Designing a minibinder for an archaeal type IV pilin domain protein

The target is an archaeal protein containing a type IV pilin N-terminal domain, and the sequence here may cover just one domain of it.

Target sequence: MEGQEHENMTEGLADIVGEIFSIREANIAASIALAVILISGGSNLYNWTQEEYDVAKEAATDDQWLIEFNVSVSTAIHEETWQDEEKKVVEFYMDDFELPDGYLVGEIKVIVKPDADSNGTTLDPIAQCDSIAANILNDGGLTAQWDSEENVLSGQDSSCEWIILKLQTYPGYDGEDFNSSAANEFQALLPWSETGWGEGMLSVEVELDVNTVEEFGPITQDDDEDITIEVEVSGFIASATLIK

The binder is a 75-residue minibinder with two helices.

Starting sequence: DEREERRERRREDREAEHRLMRLMSEVQEQINIALVLLERAGDNPSVSITLIGLIVLLSVILYQLKRAYRRIRAR

Co-folded model of the target and the binder:
Amino acid sequence: MEGQEHENMTEGLADIVGEIFSIREANIAASIALAVILISGGSNLYNWTQEEYDVAKEAATDDQWLIEFNVSVSTAIHEETWQDEEKKVVEFYMDDFELPDGYLVGEIKVIVKPDADSNGTTLDPIAQCDSIAANILNDGGLTAQWDSEENVLSGQDSSCEWIILKLQTYPGYDGEDFNSSAANEFQALLPWSETGWGEGMLSVEVELDVNTVEEFGPITQDDDEDITIEVEVSGFIASATLIK
Amino acid sequence: DEREERRERRREDREAEHRLMRLMSEVQEQINIALVLLERAGDNPSVSITLIGLIVLLSVILYQLKRAYRRIRAR
């Protein structure tokens, strides 16, 4: 018995046999049946199987499976005031995001939103949008696909629009359905069951540079801004459907 | 730290889930192969009886693996 999930079988043979097989006559019959199967069939099965196994394996494998992803999004919001030329790092612990049981972290989206009131407070006809720069930092040990071409790890905006950053977390995950060749459902799902991705701490760096048109005047117009950082953690669970 | 302990336990559970998924994949594959072999065995009763026994054994193993998998995923 080489299964690690059955380590109790190695602690005491008499105890294990007594607990698992309490009917002596059935155990003896099962043992005899197994012995007969092994002796009478073993040589013939071995020879026959060597000739037929590869053909049977090919016939039993390479079914096509439609892989679909069910998605659940967990969101965290952080609102804080930045001062002019201030650069701050906001930390988000991945353990604080709740996903349904069995869901794995697929990707992280960070949305940095400027203060809604700063773009066109009603009585200031010269108001301009502040310059906001945002970065996702790889400094918290977050397990993710940091080298992915799909990532958007930095952004800057001076137009009072949202800055949207993206970090691919699970290898190869893009949320799109696709066909996969596999011998069975579990084999089709196995690439989408790897653990360890999306663990750690997400660091978001935001810097504010206040734009003022009247730098030569004695009064600076607006030297701070409330910035909202929204982190969306997209979790997925894969399902496989046989395609004939 | 309770946060670190909780993170460690979830990681251990997910690793066990992945290992069980791998085992279930392998057992299911062998069952499927055995079923094809049984179909190809034709009228050979010695081979057919042995394959049926193997299929039953592997099916019981798969059932136990699925039960363990569901228990871990429900945590």

The target site considered here is mostly helical, with some loop and strand residues, and mixes nonpolar, polar and charged side chains. All structures and binding outcomes below come from computation, and none has been measured. Every swap is in the binder, and each mutant is built on the running best and compared with it. The starting design has no reliably modelled position on the target.

1. What happens with R3E+R7Q+E29R, all in helix 1? Prediction: Computed binding goes down. The swaps reverse the charge at binder positions 3 and 29 and remove it at position 7. Neither the starting design nor the mutant docks convincingly, so contacts cannot explain the drop, and no single swap can be blamed. The starting design remains the running best.

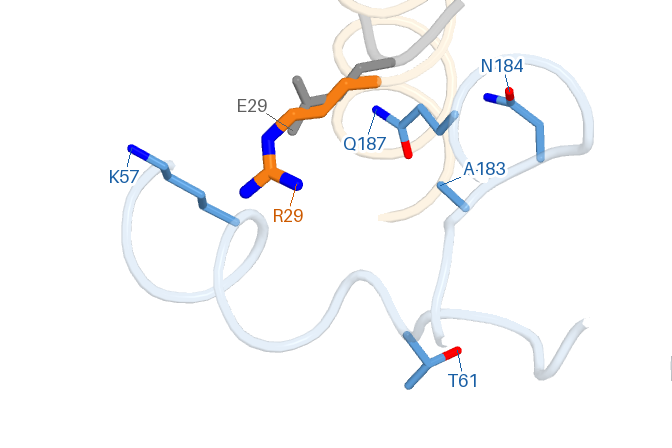
E29R is shown with target K57, T61, A183, N184 and Q187, with the old side chain gray, the new one orange and the target's residues blue. Throughout, dashed lines are the polar contacts of just the one model drawn; only those that persist from model to model count as bonds in the text.

2. How does I33L, in helix 1, fare? Prediction: It is expected to reduce affinity. Leucine matches isoleucine in size and greasiness but branches farther from the backbone. The binder's placement is uncertain with either residue, leaving no structural explanation, and I33 stays.

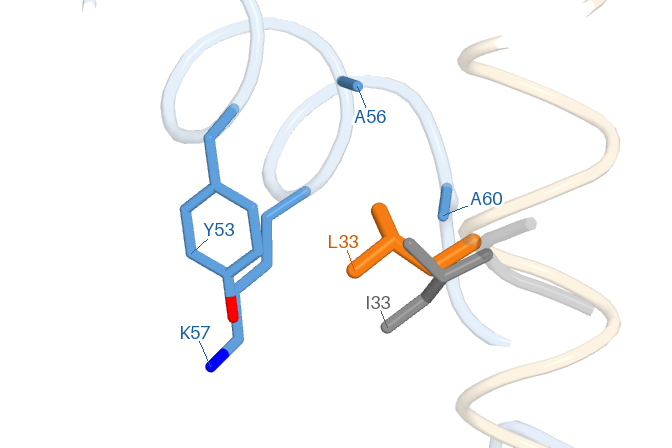
I33L is shown with target Y53, A56, K57 and A60.

3. What does V47R do in helix 2? Prediction: This swap is predicted to boost binding. The binder now takes a definite position, with its R47 lying against target W48. Arginine has a long, flat-ended, positively charged side chain that suits an aromatic ring, and it may reach a surface that the short valine cannot. The mutant becomes the running best.

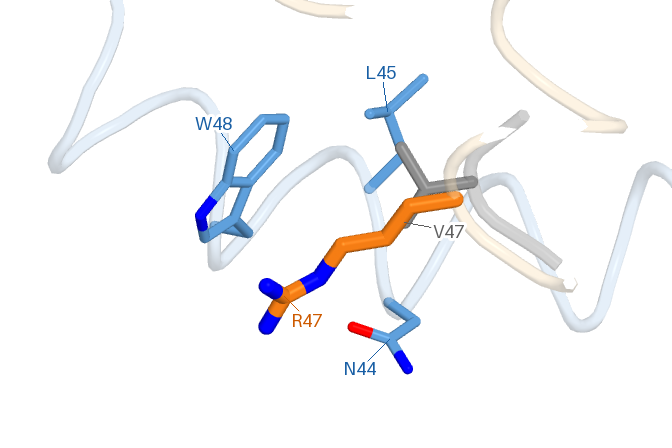
V47R is shown with target N44, L45 and W48.

4. What follows from R14L, in helix 1? Prediction: Computed binding goes up sharply. The old arginine rests against target T195, whereas the leucine settles against target G102 and L104. Binder R10 also gains contact with target L99 and hydrogen bonds to the backbone of L99 and P100. A compact nonpolar side chain probably fits this patch better and lets the helix sit where R10 can reach the loop. R14L joins V47R in the running best.

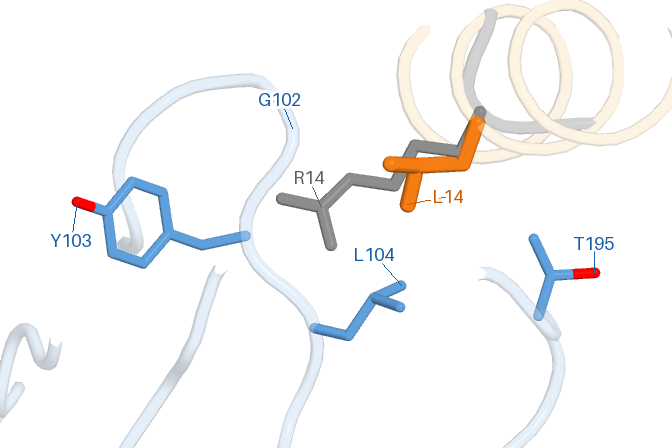
R14L is shown with target G102, Y103, L104 and T195, with the earlier binder superimposed on the mutant's pose.

5. Does S46Q, in helix 2, make a difference? Prediction: Computed binding holds steady. The serine only grazes target S40 and L45, while the longer glutamine forms a hydrogen bond to the backbone of S40. The bond may merely replace one that these polar groups would make with water. The running best keeps S46.

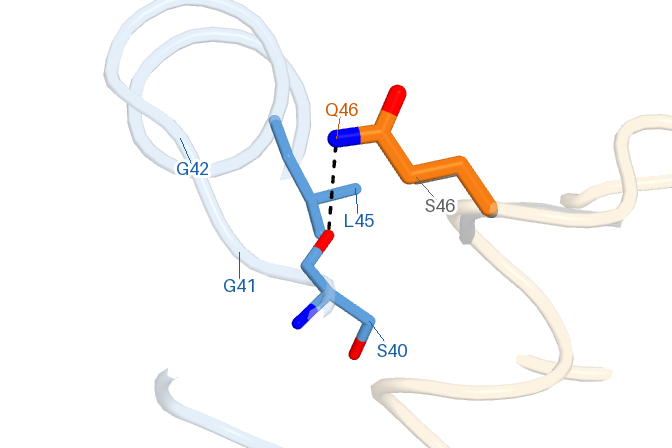
S46Q is shown with target S40, G41, G42 and L45.

6. What about L54I, also in helix 2? Prediction: Affinity is expected to stay about the same. Both side chains nestle against target I37, which suggests that this nonpolar contact tolerates either branching pattern. L54 is retained.

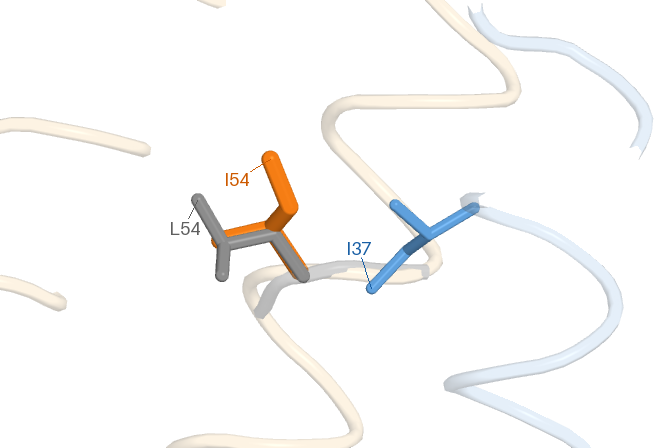
L54I is shown with target I37.

7. How does the binder respond to L65Y, in helix 2? Prediction: Predicted binding is essentially unchanged. The leucine brushes target I20, and the tyrosine finds no lasting partner on the target. So light a contact apparently costs little to lose, and the swap is not adopted.

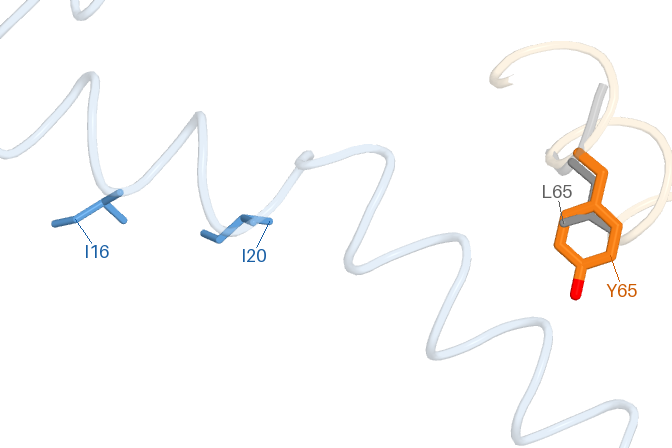
L65Y is shown with target I16 and I20.

8. What comes of D13N, in helix 1? Prediction: Computed binding scarcely moves. Asparagine keeps the shape of aspartate but drops its negative charge. Neither residue consistently meets the target, which probably explains why the charge matters so little. D13 stays.

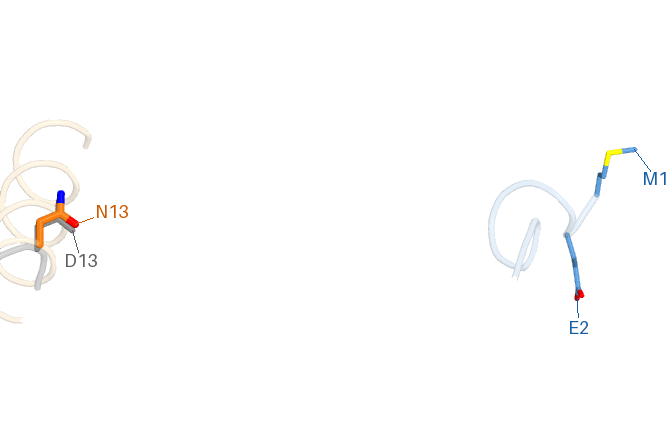
D13N is shown with target M1 and E2.

9. What is the effect of R67M, in helix 2? Prediction: Expected affinity is about level. Methionine preserves the arginine's contact with target I23 but gives up its hydrogen bond to target S22. Elsewhere, binder V60 meets target A30, and binder Q64 gains a hydrogen bond to target N27. These changes may offset one another, and the running best keeps R67.

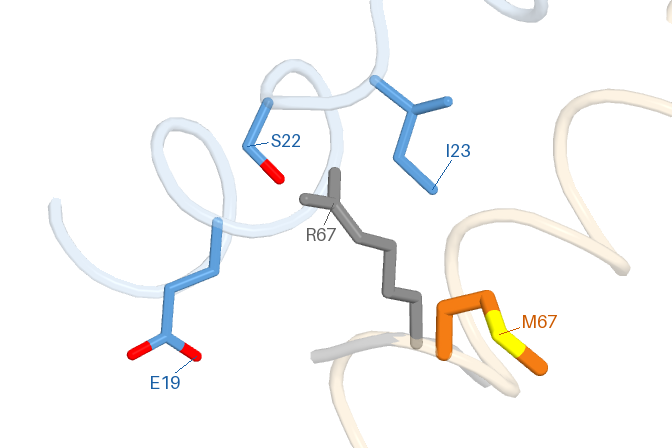
R67M is shown with target E19, S22 and I23.

10. Where does L62Y, in helix 2, lead? Prediction: It is predicted to diminish binding greatly. The leucine only skims target F186, and the tyrosine makes fuller contact with it. However, binder R10 on the other helix loses its contact and hydrogen bond with target L99 and its salt bridge with target D101. The larger ring may shift the whole binder, trading a distant anchor for a local gain. The swap is discarded.

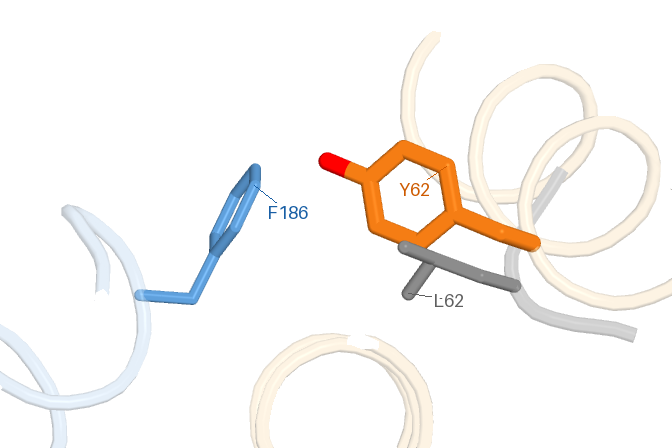
L62Y is shown with target F186.

11. How does S25Y, in helix 1, turn out? Prediction: Computed binding goes down steeply. The serine sits against target F186 and Q187, and its backbone forms a hydrogen bond to target N184. With tyrosine, that bond moves to Q187 and the side chain lies against Q187 and L190. Binder R10 also loses its hold on target L99 and P100. The serine's spot seems too tight for a larger side chain, so the helix is probably displaced. S25 stays.

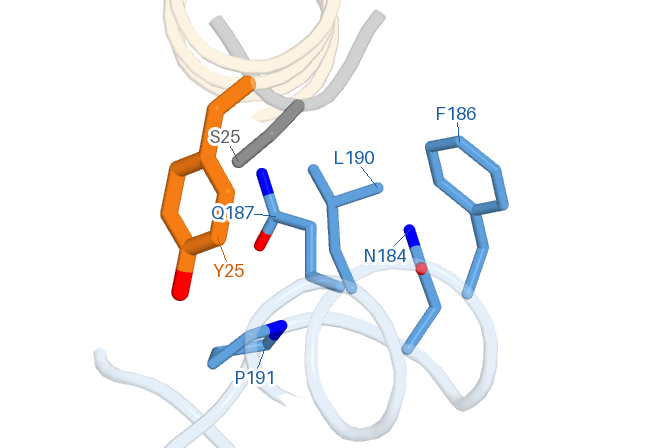
S25Y is shown with target N184, F186, Q187, L190 and P191.

12. Does I72V, near the end of helix 2, change anything? Prediction: Little or no change in affinity is expected. Valine is one carbon smaller than isoleucine, and neither stays in touch with the target, so the trim seems to leave the interface alone. The running best keeps I72.

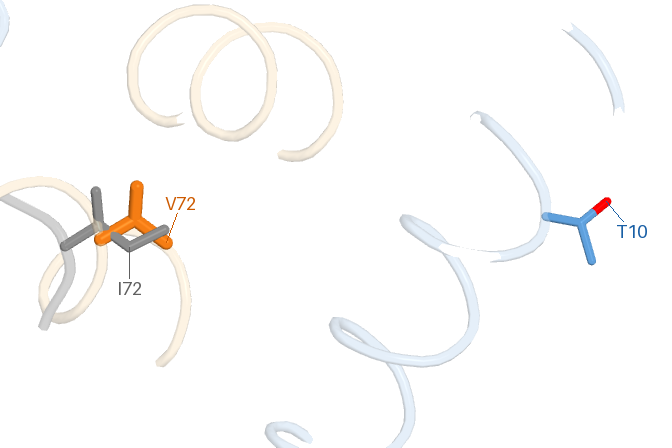
I72V is shown with target T10.

13. What happens with R47Q, in helix 2? Prediction: Computed binding stays much the same. The arginine leans on target L45 and W48, while the glutamine only glances off target N44. Neither the positive charge nor the W48 contact therefore looks essential once L14 is present. The earlier gain from V47R may have owed something to removing valine, which is less comfortable in a helix than arginine or glutamine. R47 is retained.

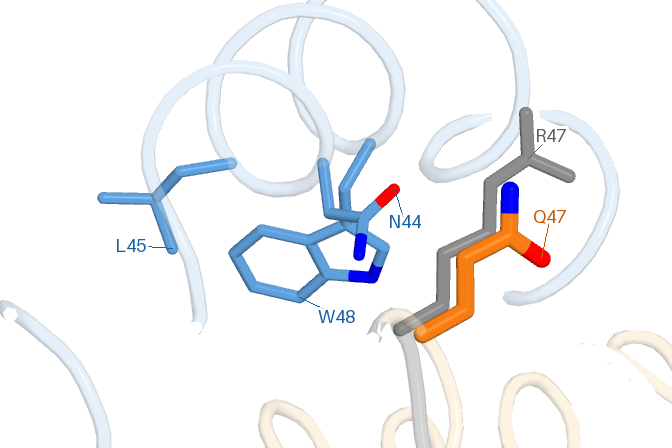
R47Q is shown with target N44, L45 and W48.

14. How does R22V, in helix 1, compare? Prediction: Binding is predicted to be about equal. Both residues touch target L190. A leucine offers only nonpolar surface, so the arginine's hydrocarbon stem probably makes the contact, and valine can stand in for it. R22 stays.

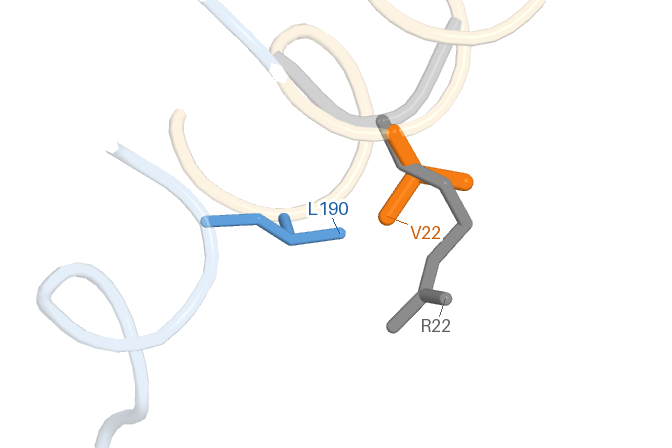
R22V is shown with target L190.

15. What results from R7A+L37M+S59Q, the first two in helix 1 and the third in helix 2? Prediction: The combination is expected to enhance affinity. Binder A7 still touches target D95, though without the arginine's salt bridge. Binder L37 meets target E52 and A56, whereas the longer, more flexible M37 spreads over T49, E52 and Y53. Binder position 59 has no lasting target partner before or after.

Elsewhere, binder Q28 gains contact with target F186 and binder I49 with target S40, while binder R10 loses its salt bridge with target D101. Better packing may outweigh the lost charge pairs, but no swap is tested alone, so none can take the credit. All three enter the running best.

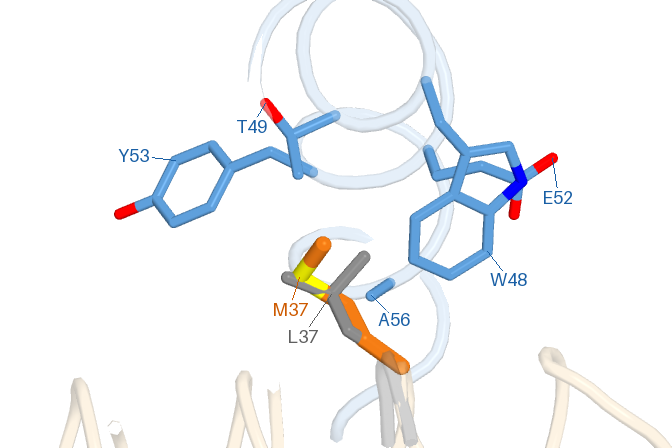
L37M is shown with target W48, T49, E52, Y53 and A56.

16. What does A68Y do in helix 2? Prediction: Computed binding goes down. The alanine sits against target E19, and the tyrosine reaches I16 as well. Binder M21 and R40 gain contacts with target S193 and E52, respectively, and binder R67 forms a hydrogen bond to target S22, but binder Q28 leaves target F186. These contacts do not clearly explain the decline, though the bulky ring may nudge the binder into a poorer fit. A68 stays.

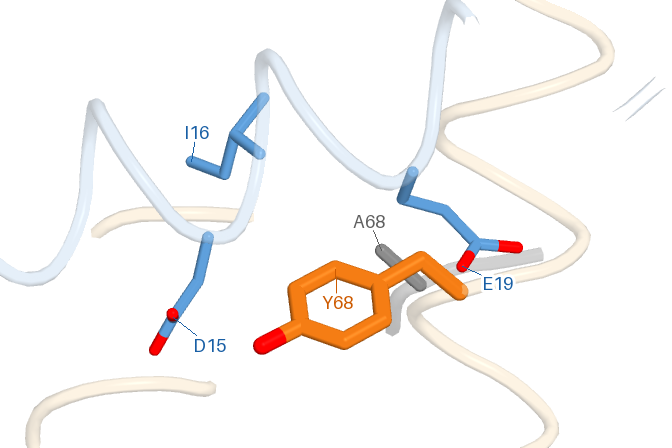
A68Y is shown with target D15, I16 and E19.

17. What is the outcome of S25T, in helix 1? Prediction: A large reduction in affinity is expected. The serine touches target F186 and bonds through its backbone to target N184, but with threonine the binder can no longer be placed reliably. Threonine keeps the hydroxyl and adds only a methyl group. Together with S25Y, this suggests that there is very little spare room here. The running best keeps S25.

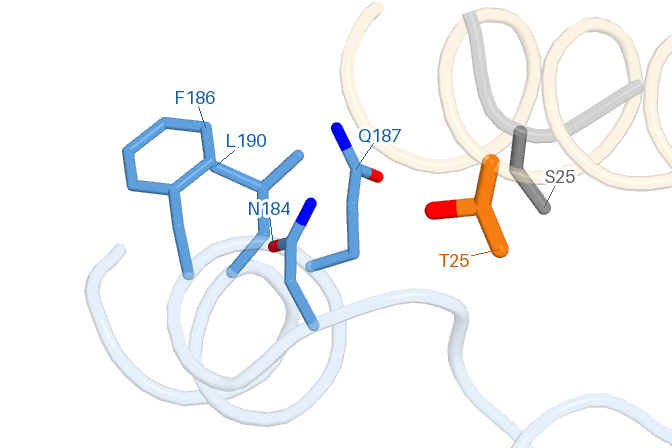
S25T is shown with target N184, F186, Q187 and L190.

The best design overall is mutant 15, which differs from the start by R7A+R14L+L37M+V47R+S59Q. Its predicted binding is far stronger than the starting design's, and its interface is modelled with confidence.

Final sequence: DEREERAERRREDLEAEHRLMRLMSEVQEQINIALVMLERAGDNPSRSITLIGLIVLLQVILYQLKRAYRRIRAR

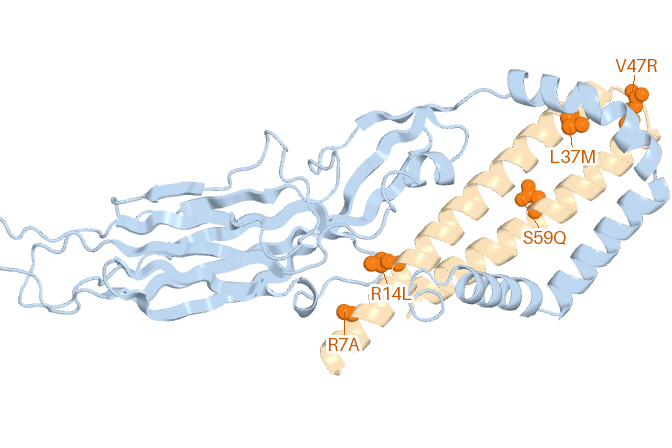
The whole final complex is shown with the target pale blue, the binder pale orange and the side chains that differ from the start as orange spheres.

What does this target want from a binder? The clearest predicted preferences lie on helix 1. They favor a nonpolar residue such as leucine at binder position 14, against target G102 and L104, and a small serine at position 25, beside target N184 and F186. They also appear to favor binder R10 donating hydrogen bonds to the backbone of the target loop, at L99 and Y103 in the final model. Both tyrosine mutants that break its hold on L99 lose much of their computed binding, whereas its salt bridge with D101 seems dispensable.

The final model also places nonpolar binder residues on two further target surfaces: M21 and M24 around F186, and I33, V36 and M37 along the helix bearing Y53 and A56. Binder H18 forms hydrogen bonds with target S193, and binder R3, R11, R40 and R71 pair with target D96, E199, E52 and E19, respectively. Most of these contacts are not tested individually.

Helix 2 lays L54, V56, L57 and V60 along the nonpolar target stretch from A26 to I37. At binder position 47, the predictions favor arginine over valine, with glutamine doing about as well as arginine. They tolerate the swaps tried at binder positions 13, 22, 46, 54, 65, 67 and 72. They argue against enlarging binder S25, even by a methyl group, and against tyrosine at positions 62 and 68, where added local contact comes with weaker predicted binding.